# Nanobody changes against ribosomal protein S23, mutant by mutant

The target is 30S ribosomal protein S23 from Bacteroidota, possibly one domain of it. The binder is a nanobody. All structures and all binding effects here are computed; nothing was measured.

Target sequence: MFLNLKHKSLDVYLVIRELVKETYKVNILLPVEERFNMIQQIRRAAISVKLNLAEGSTRKSEAERRRFYEISRGSEVEIDAALESAVDLNYFVIEDLNHIGVLLNRCFAMISKMIEK

Starting nanobody: QVQLVESGGGLVQAGGSLRLSCAASGFTFSTNYTYWYRQAPGKEREWVAAIYRVEGITRYADSVKGRFTISRDNAKNTVYLQMNSLKPEDTAVYYCNVAVFLRGGGAPRYWGQGTQVTVSA

Folding the sequences together gives this model.
Amino acid sequence: MFLNLKHKSLDVYLVIRELVKETYKVNILLPVEERFNMIQQIRRAAISVKLNLAEGSTRKSEAERRRFYEISRGSEVEIDAALESAVDLNYFVIEDLNHIGVLLNRCFAMISKMIEK
Amino acid sequence: QVQLVESGGGLVQAGGSLRLSCAASGFTFSTNYTYWYRQAPGKEREWVAAIYRVEGITRYADSVKGRFTISRDNAKNTVYLQMNSLKPEDTAVYYCNVAVFLRGGGAPRYWGQGTQVTVSA
């Protein structure tokens, strides 16, 4: 926001911003009993996607950039796995998660291409 | 004992409106998730709409967006589905479904018996 950094113009960064918003919206729907468990872990993972992508984009070494991008992508997997458990526990049906699912898939694909470069 | 009773179905001409009701006993809608589903003859049951415990949050299937509105009356412990601009394709048995959150975790689901909606051309 205040730093004038190149990653802010990346398409993946824009998708990540929307992913974080949607993740928090979905999280507020989870039961209060999960506040210090599932909700907390999902929130941490969502922020981790964004922070690790942003940090990786500032590194001069390709190896370091890849390492941070891999952590970012791994945090998406954590969100996906936690949401699967939410469905297993009947907190959601799949249709409740249509929008976040689209964002996760887009973001995962974009970060994976960045890692492969 | 959790019970759900749908009402308000019937026969209506295309372009018409109906309001379905889902009355509950044994739990409170305002603290749980409520869904409307529908099933046409020979087809799988499909999700239509959801209303959540957080005020102002609702979701709709693409096929009904802009025509159907899900709402809740906490005083009557009742959830509604207002169906406008009805089409013959909306003909189905409509079911109310609730996910009832337990203190220990999990959210068992309960179904009503359904109400028939028939939309004639």
């Amino acid at each position: 926001m205040f730093l004038n950094l190149k990653h802010k113009s990346l398409d993946v960064y824009l998708v990540i911003r929307e992913l974080v918003k949607e993740t928090y919206k979905v999280n507020i729907l989870l039961p209060v009993e999960e506040r210090f468990n599932m909700i907390q872990q999902i929130r941490r993972a969502a922020i981790s996607v964004k922070l690790n992508l942003a940090e990786g984009s500032t590194r001069k070494s390709e190896a370091e950039r890849r390492r941070f991008y891999e952590i970012s992508r791994g945090s998406e997997v954590e969100i996906d796995a936690a949401l699967e458990s939410a469905v297993d526990l009947n907190y959601f049906v799949i249709e409740d998660l249509n929008h976040i699912g689209v964002l996760l898939n887009r973001c995962f694909a974009m970060i994976s291409k960045m890692i492969e470069k | 004992q959790v019970q759900l009773v749908e009402s308000g179905g019937g026969l209506v001409q295309a372009g018409g409106s109906l309001r379905l009701s889902c009355a509950a006993s044994g739990f409170t809608f305002s603290t749980n998730y409520t869904y409307w589903y529908r099933q046409a003859p020979g087809k799988e049951r499909e999700w239509v709409a959801a209303i959540y415990r957080v005020e102002g949050i609702t979701r709709y299937a693409d096929s009904v967006k802009g025509r159907f509105t899900i709402s809740r009356d906490n005083a009557k412990n009742t959830v509604y589905l207002q169906m406008n601009s009805l089409k013959p394709e909306d003909t189905a048995v409509y079911y109310c479904n609730v996910a009832v959150f337990l203190r220990g975790g999990g959210a068992p689901r309960y179904w009503g018996q359904g109400t028939q909606v028939t939309v004639s051309a």

The starting design sits across a helix end and loop (target I28 to P31), a second loop (target N90 to V93) and the start of the next helix (target E95, D96). In CDR1, binder Y33 packs on L29 and F92 and hydrogen-bonds to the backbone of L29 and L30, while Y35 meets V93 and D96. In CDR2, Y52 touches L29 and D96, R53 and V54 reach the first loop, I57 packs on L29, and R59 forms a salt bridge with E22. In CDR3, F101 packs on P31 and Y91, and G106, A107 and R109 hydrogen-bond along the second loop and its edge. Framework W47 packs on E95.

Each mutant is compared with the template, the best design so far. Pause after the named changes if you want to guess.

## 1. Positions 101, 106 and 109

The changes are F to Q at position 101, G to A at 106 and R to S at 109, all in CDR3. Predicted affinity falls sharply, so the template stays. In the template, F101 packs on target P31 and Y91, the backbone of G106 hydrogen-bonds to Y91, and the R109 side chain hydrogen-bonds to the backbone of N90. The mutant's placement is too uncertain to read new contacts. Q is polar and not aromatic, so it probably replaces F poorly against P31 and Y91, but the three changes cannot be separated.

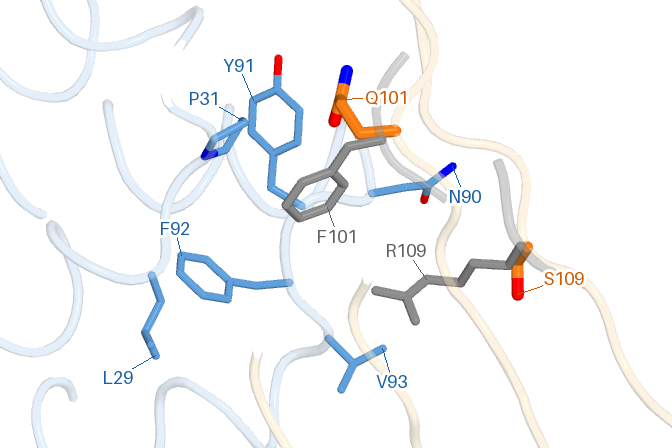
F to Q at 101 and R to S at 109, laid onto the earlier pose, near target L29, P31 and Y91; old side chains are gray, new ones orange and target residues blue. Only one of the repeated predictions is pictured each time, with dashes for its possible hydrogen bonds; the text counts only contacts that most of the models share.

## 2. Position 33

This mutant has one change, Y to F at position 33 in CDR1. Predicted affinity rises, and the mutant becomes the template. Y33 packs on target L29 and F92 and hydrogen-bonds to the backbone of L29 and L30. F33 keeps the packing but has no hydroxyl for those bonds. Backbone hydrogen bonds from G106 to Y91 and between A107 and L89 also disappear from the model. Perhaps sparing the hydroxyl from burial beside greasy residues helps, but the contacts alone do not explain the gain.

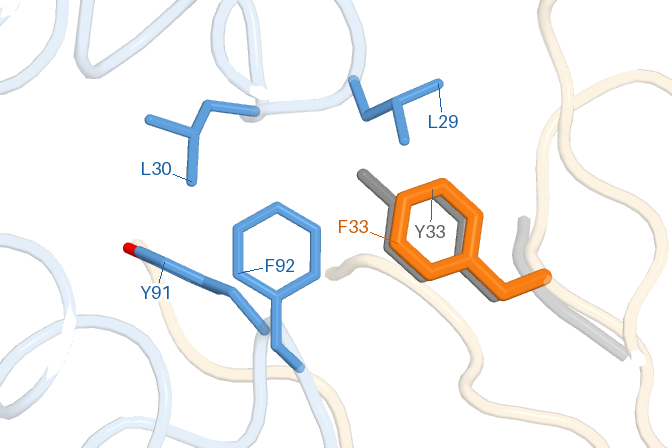
Y to F at 33, with target L29, L30, Y91 and F92.

## 3. Positions 35, 59 and 99

Here Y becomes R at position 35, R becomes K at 59 and A becomes N at 99. The combination is predicted to destabilize the complex strongly, and the template is kept. Y35 packs on target V93 and D96 and hydrogen-bonds to D96. R59 pairs with E22 and also contacts D96, while A99 only grazes N90. No reliable pose emerges for the mutant. R and K at these positions both still carry a positive charge near acidic residues, so simple charge matching does not explain the loss.

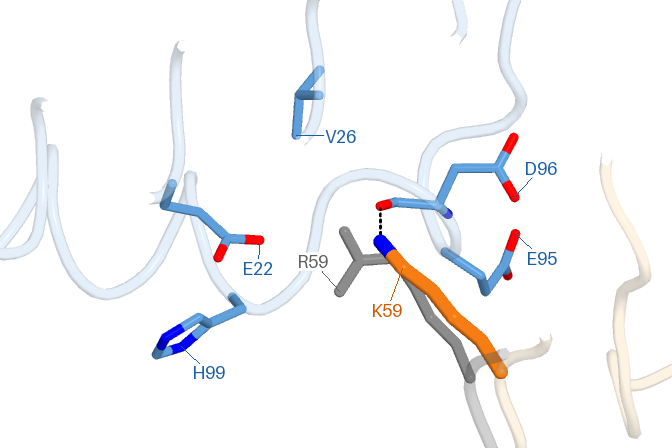
R to K at 59, near target E22, E95 and D96.

## 4. Positions 57 and 59

Both changes are in CDR2: I to E at position 57 and R to K at 59. Predicted affinity decreases by a large margin; the template does not move. I57 packs on target K25 here, and R59 holds its salt bridge with E22 and its contacts with D96. The model again gives no dependable position for the new side chains. E could in principle pair with K25, so the contacts offer no clear reason for the result.

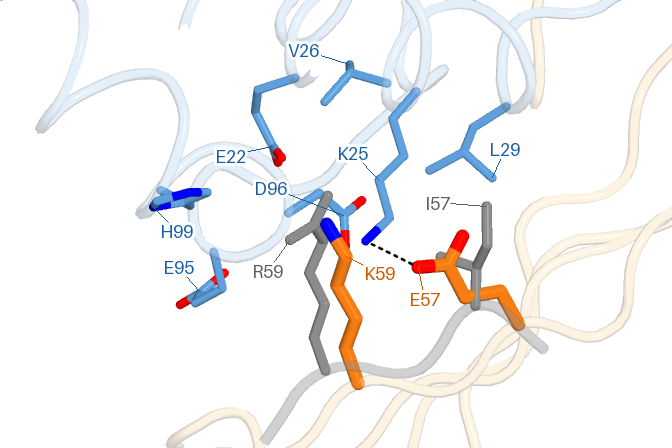
I to E at 57 and R to K at 59, near target E22, K25 and D96.

## 5. Positions 33, 35 and 99

The changes are F to G at position 33, Y to R at 35 and A to N at 99. Predicted affinity increases, and all three pass into the template. G33 gives up the packing on target L29 and F92. R35 swaps the contacts of Y35 for a salt bridge with D96, and the N99 side chain hydrogen-bonds to the backbone of N90. Nearby, binder N32 now packs on L29 and hydrogen-bonds to the backbone of Y91, and R53 packs on L29. R59 loses its D96 contacts and R109 its bond to N90. The new polar contacts plausibly repay the lost aromatic packing, though no single change can be credited.

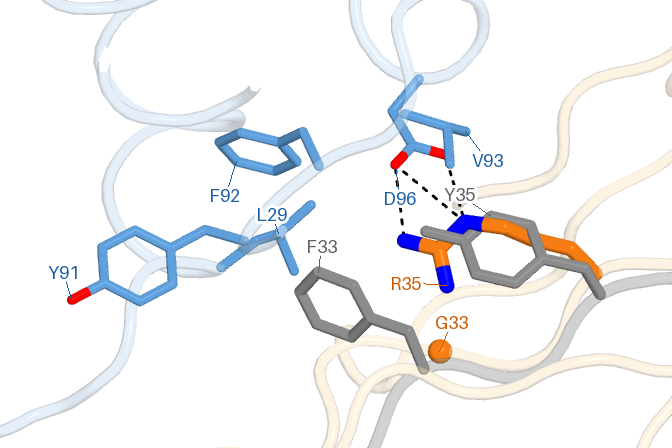
F to G at 33 and Y to R at 35, near target L29, F92, V93 and D96.

## 6. Positions 52, 53 and 59

Three CDR2 side chains change: Y to I at position 52, R to Q at 53 and R to Q at 59. Predicted affinity falls, leaving the template as it was. I52 still packs on target L29 but loses Y52's packing and hydrogen bond with D96. Q53 has no lasting contact, where R53 packed on L29 and bonded to the backbone of I28. Q59 packs on D96 but, being uncharged, cannot keep the salt bridge with E22. Losing polar and charged partners likely contributes, in unknown shares.

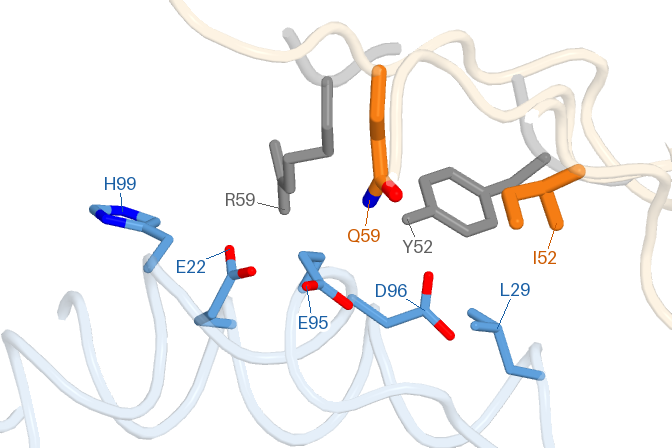
Y to I at 52 and R to Q at 59, near target E22, L29 and D96.

## 7. Position 35

The only change is R to D at position 35. It is predicted to destabilize the complex severely, so the template keeps R35. In the template that side chain forms a salt bridge with target D96. The mutant has no trustworthy pose, but the likely reason is plain: D puts a negative charge where the target already has one.

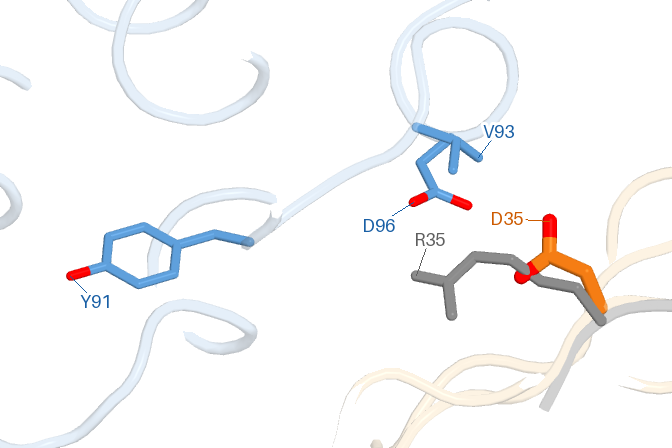
R to D at 35, laid onto the earlier pose, near target Y91, V93 and D96.

## 8. Positions 32 and 101

N becomes H at position 32 and F becomes Y at 101. Predicted affinity drops, and neither change is kept. N32 packs on target L29 and hydrogen-bonds to the backbone of Y91; H32 holds no steady contact. Y101 still packs on P31 and Y91, as F101 did. R59 and A107 gain hydrogen bonds, to the D96 backbone and to N90, but R53 and A107 lose packing. The loss of N32's contacts is the most visible cost, though the pair was tested together.

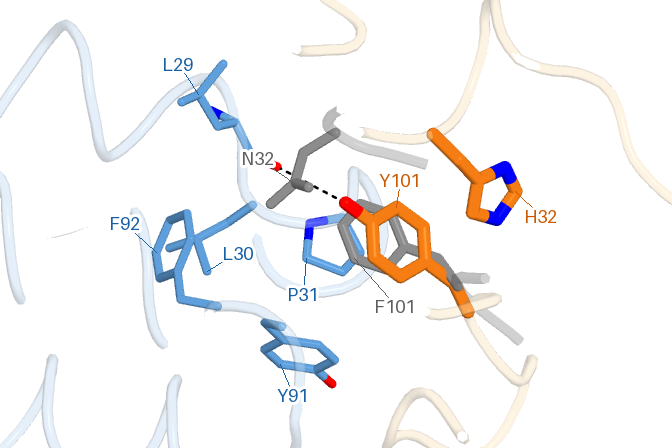
N to H at 32 and F to Y at 101, near target L29, P31 and Y91.

## 9. Positions 32 and 59

This mutant combines N to A at position 32 with R to Q at 59. Its predicted affinity is lower, and the template remains. A32 is too short and nonpolar to replace N32's hydrogen bond to the backbone of target Y91, and its packing on L29 goes too. Q59 trades the E22 salt bridge for contacts with D96. I57 picks up packing on I28 and L29, which evidently does not compensate in the prediction. The two losses cannot be weighed separately.

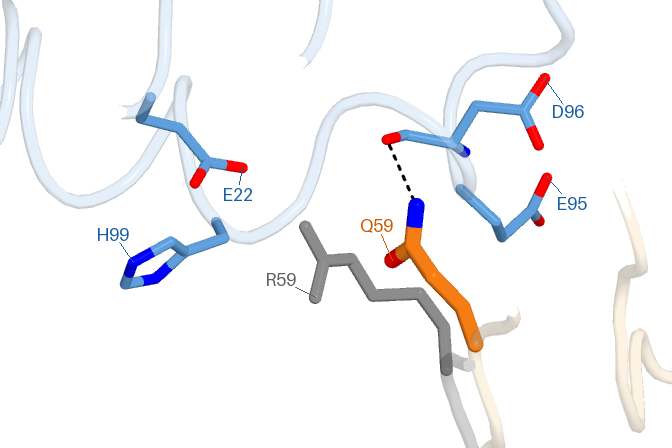
R to Q at 59, near target E22, E95 and D96.

## 10. Position 35

R goes back to Y at position 35, alone. Predicted affinity is essentially unchanged, and the template keeps R35. The salt bridge with target D96 gives way to a hydrogen bond with the same residue, plus packing on D96 and V93. F101 also gains packing on L30. Apparently either a positive charge or a polar aromatic ring can satisfy this spot.

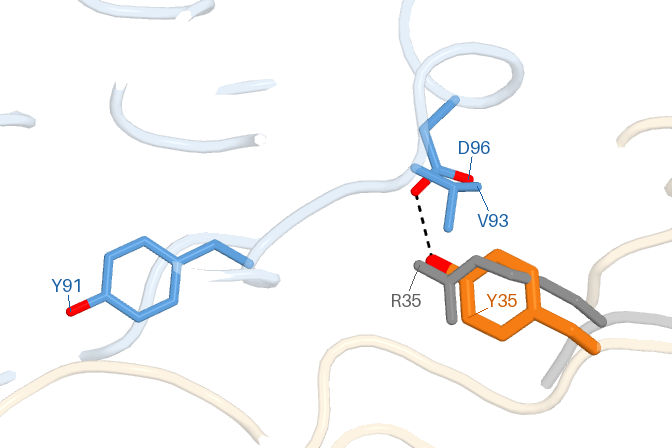
R to Y at 35, near target Y91, V93 and D96.

## 11. Position 53

The single change is R to Y at position 53. The prediction barely distinguishes the mutant from the template, which stays. R53 packs on target L29 and hydrogen-bonds to the backbone of I28, while Y53 makes no steady contact. These R53 contacts therefore seem to add little to predicted binding.

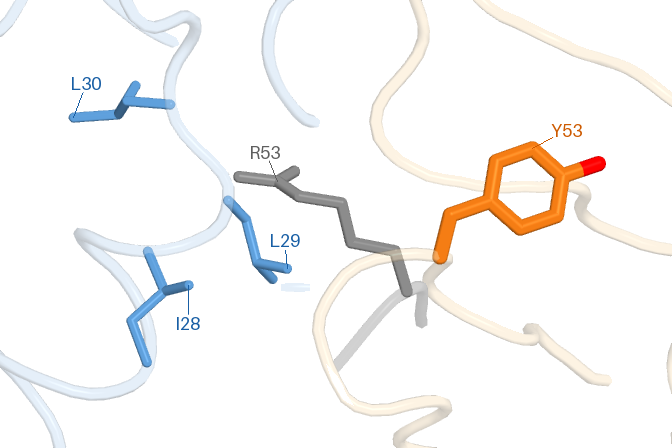
R to Y at 53, near target I28, L29 and L30.

## 12. Positions 53, 101 and 109

The changes are R to W at position 53, F to Y at 101 and R to F at 109. Together they are predicted to destabilize the complex, so none is adopted. W53 has no steady contact. Y101 keeps the packing on target P31 and Y91 and adds a hydrogen bond to the backbone of L29. F109 packs on N90 and V93 but cannot replace R109's hydrogen bond to the backbone of F92. A107 also loses packing on Y91. That lost polar contact may matter, but the test does not isolate it.

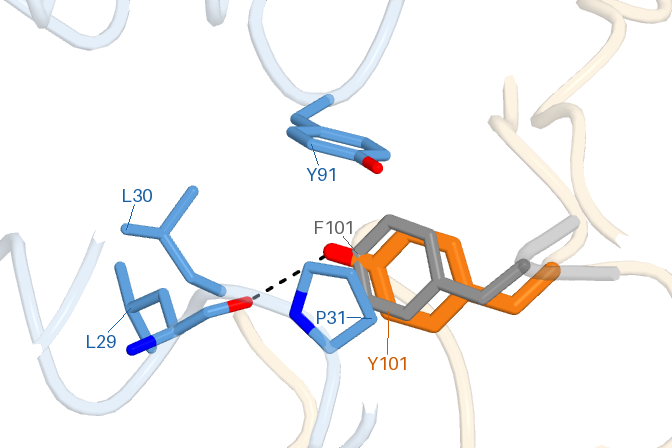
F to Y at 101, near target L29, L30, P31 and Y91.

## 13. Positions 32 and 103

N becomes I at position 32 and R becomes F at 103. Predicted affinity falls steeply, and the template is unchanged. I32 makes none of N32's contacts with target L29 and Y91, having no polar group for the hydrogen bond. R103 only skims E33, and F103 does not touch the target steadily. I57 gains packing on L29, while A107 loses packing on Y91. Losing N32's polar contact probably hurts, but position 103 may share the blame.

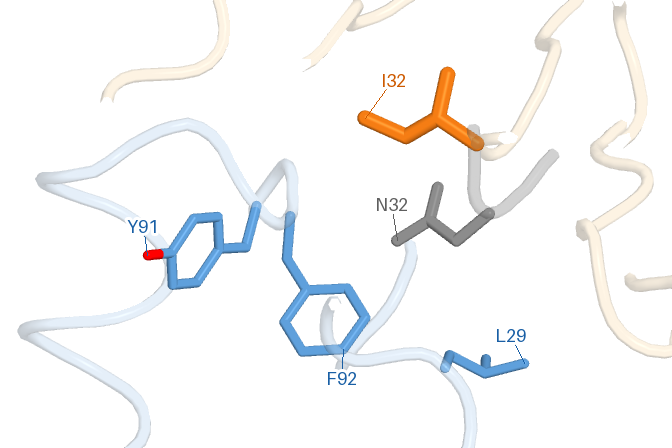
N to I at 32, near target L29, Y91 and F92.

## 14. Positions 57 and 59

I to E at position 57 and R to K at 59 return, now on a template with G33, R35 and N99. Predicted affinity rises, and both enter the template. I57 merely brushed target K25; E57 forms a salt bridge with it, a sensible match of opposite charges. K59 gives up the E22 salt bridge and hydrogen-bonds to the backbone of D96. The backbone of G106 regains its bond to Y91. The same pair did badly in mutant 4, so its effect depends on the surrounding design, in a way the contacts do not explain.

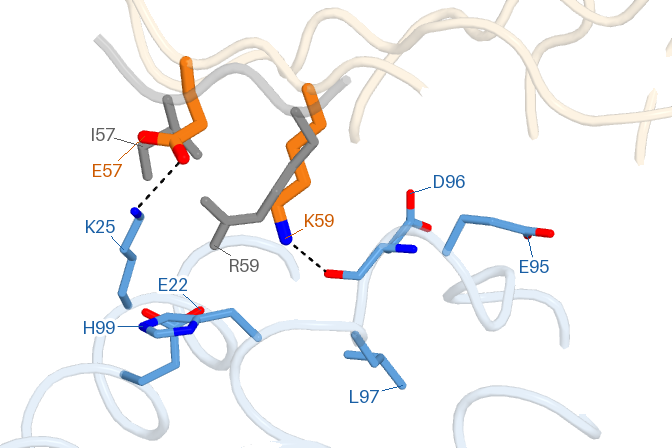
I to E at 57 and R to K at 59, near target E22, K25 and D96.

## 15. Positions 59, 99 and 106

The changes are K to R at position 59, N to L at 99 and G to L at 106. Predicted affinity falls sharply; the template holds. R59 recovers the salt bridge with target E22. L99 packs on F92 but loses N99's hydrogen bonds to the backbone of N90 and Y91, and L106 loses the backbone bond to Y91. Bonds from N32 and R109 to the loops vanish as well. Bulky, nonpolar L seems a poor substitute where the template uses polar contacts, though the three effects are mixed.

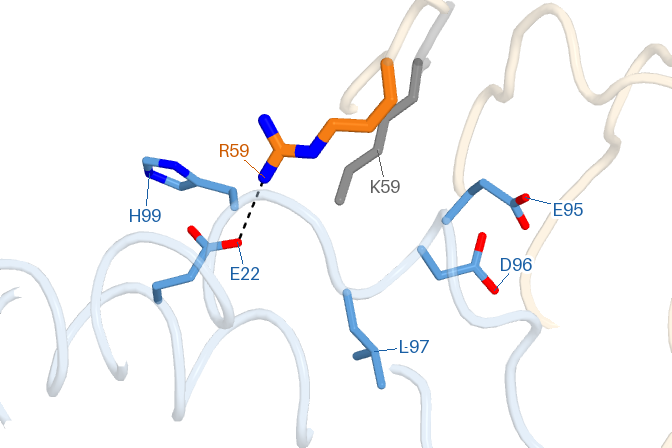
K to R at 59, near target E22, E95 and D96.

## 16. Position 99

N reverts to A at position 99, with nothing else altered. Predicted affinity decreases, so N99 stays in the template. Its side chain hydrogen-bonds to the backbone of target N90 and Y91; A99 can only graze N90. With one change, the loss can be assigned to this side chain, most likely to its polar group.

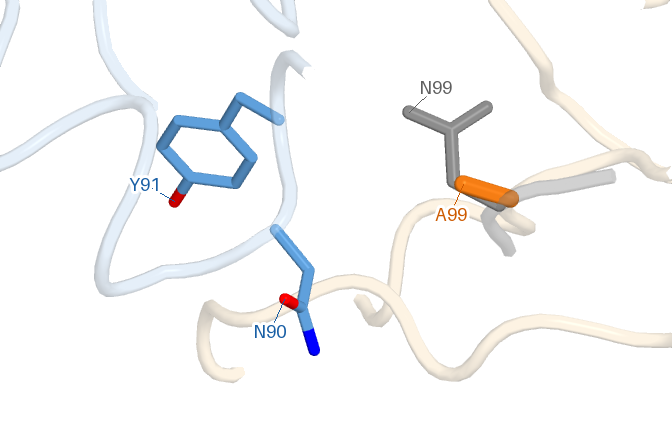
N to A at 99, near target N90 and Y91.

## 17. Positions 53 and 55

R becomes M at position 53 and E becomes G at 55. Predicted affinity stays about level, and the template is retained. M53 drops R53's contacts with target I28 and L29, while position 55 has no steady contact before or after. As with Y53, losing the R53 contacts costs little in the prediction.

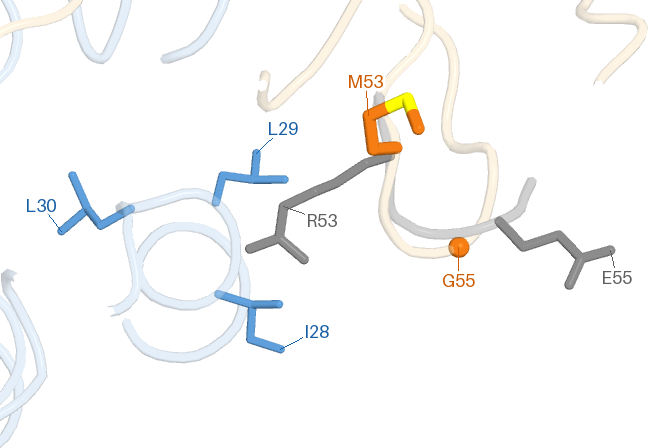
R to M at 53 and E to G at 55, near target I28, L29 and L30.

## The final design and what this target wants

The best design is the template from mutant 14. It differs from the start by G33, R35, E57, K59 and N99, and its predicted affinity is far higher. The modelled interface is only moderately certain.

Final nanobody: QVQLVESGGGLVQAGGSLRLSCAASGFTFSTNGTRWYRQAPGKEREWVAAIYRVEGETKYADSVKGRFTISRDNAKNTVYLQMNSLKPEDTAVYYCNVNVFLRGGGAPRYWGQGTQVTVSA

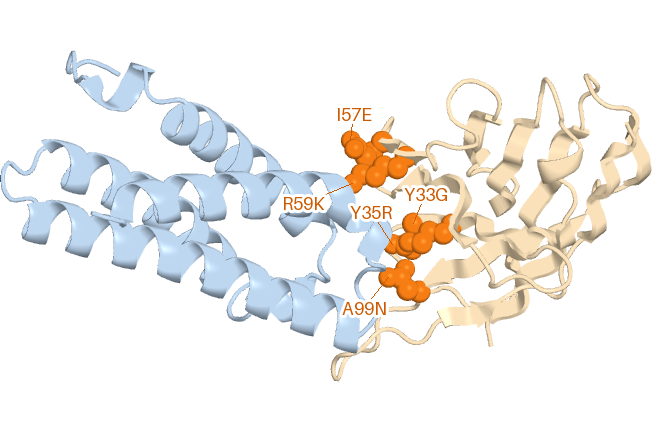
The whole final complex, with the target pale blue, the binder pale orange and the side chains that differ from the start shown as orange spheres.

The predictions favor a binder that offers polar side chains to the target's second loop and matches the charges beside it. The clearest case is position 99, where N bonds to the backbone of N90 and Y91 and A alone is worse. Position 35 should suit D96: R and Y score alike, and D is strongly disfavored. Position 32 also seems to want N, since H, A and I all appear in weaker mutants, though never alone.

At 57 and 59, E facing K25 together with K near D96 is favored, but only in the later template. Q at 59 appears only in weaker combinations. At 33, F beats Y on its own, while G is supported only alongside R35 and N99.

In CDR3, the safest reading is to keep aromatic F101 against P31 and Y91, small G106, and R109 for its loop hydrogen bond. Every replacement tried there sits in a weaker mutant, but always in company. Y52, which meets L29 and D96, carries the same caveat. Position 53 is more forgiving: Y is neutral alone, and M is neutral beside G55. That makes it a reasonable place to vary, while a negative charge facing D96 is the clearest thing to avoid.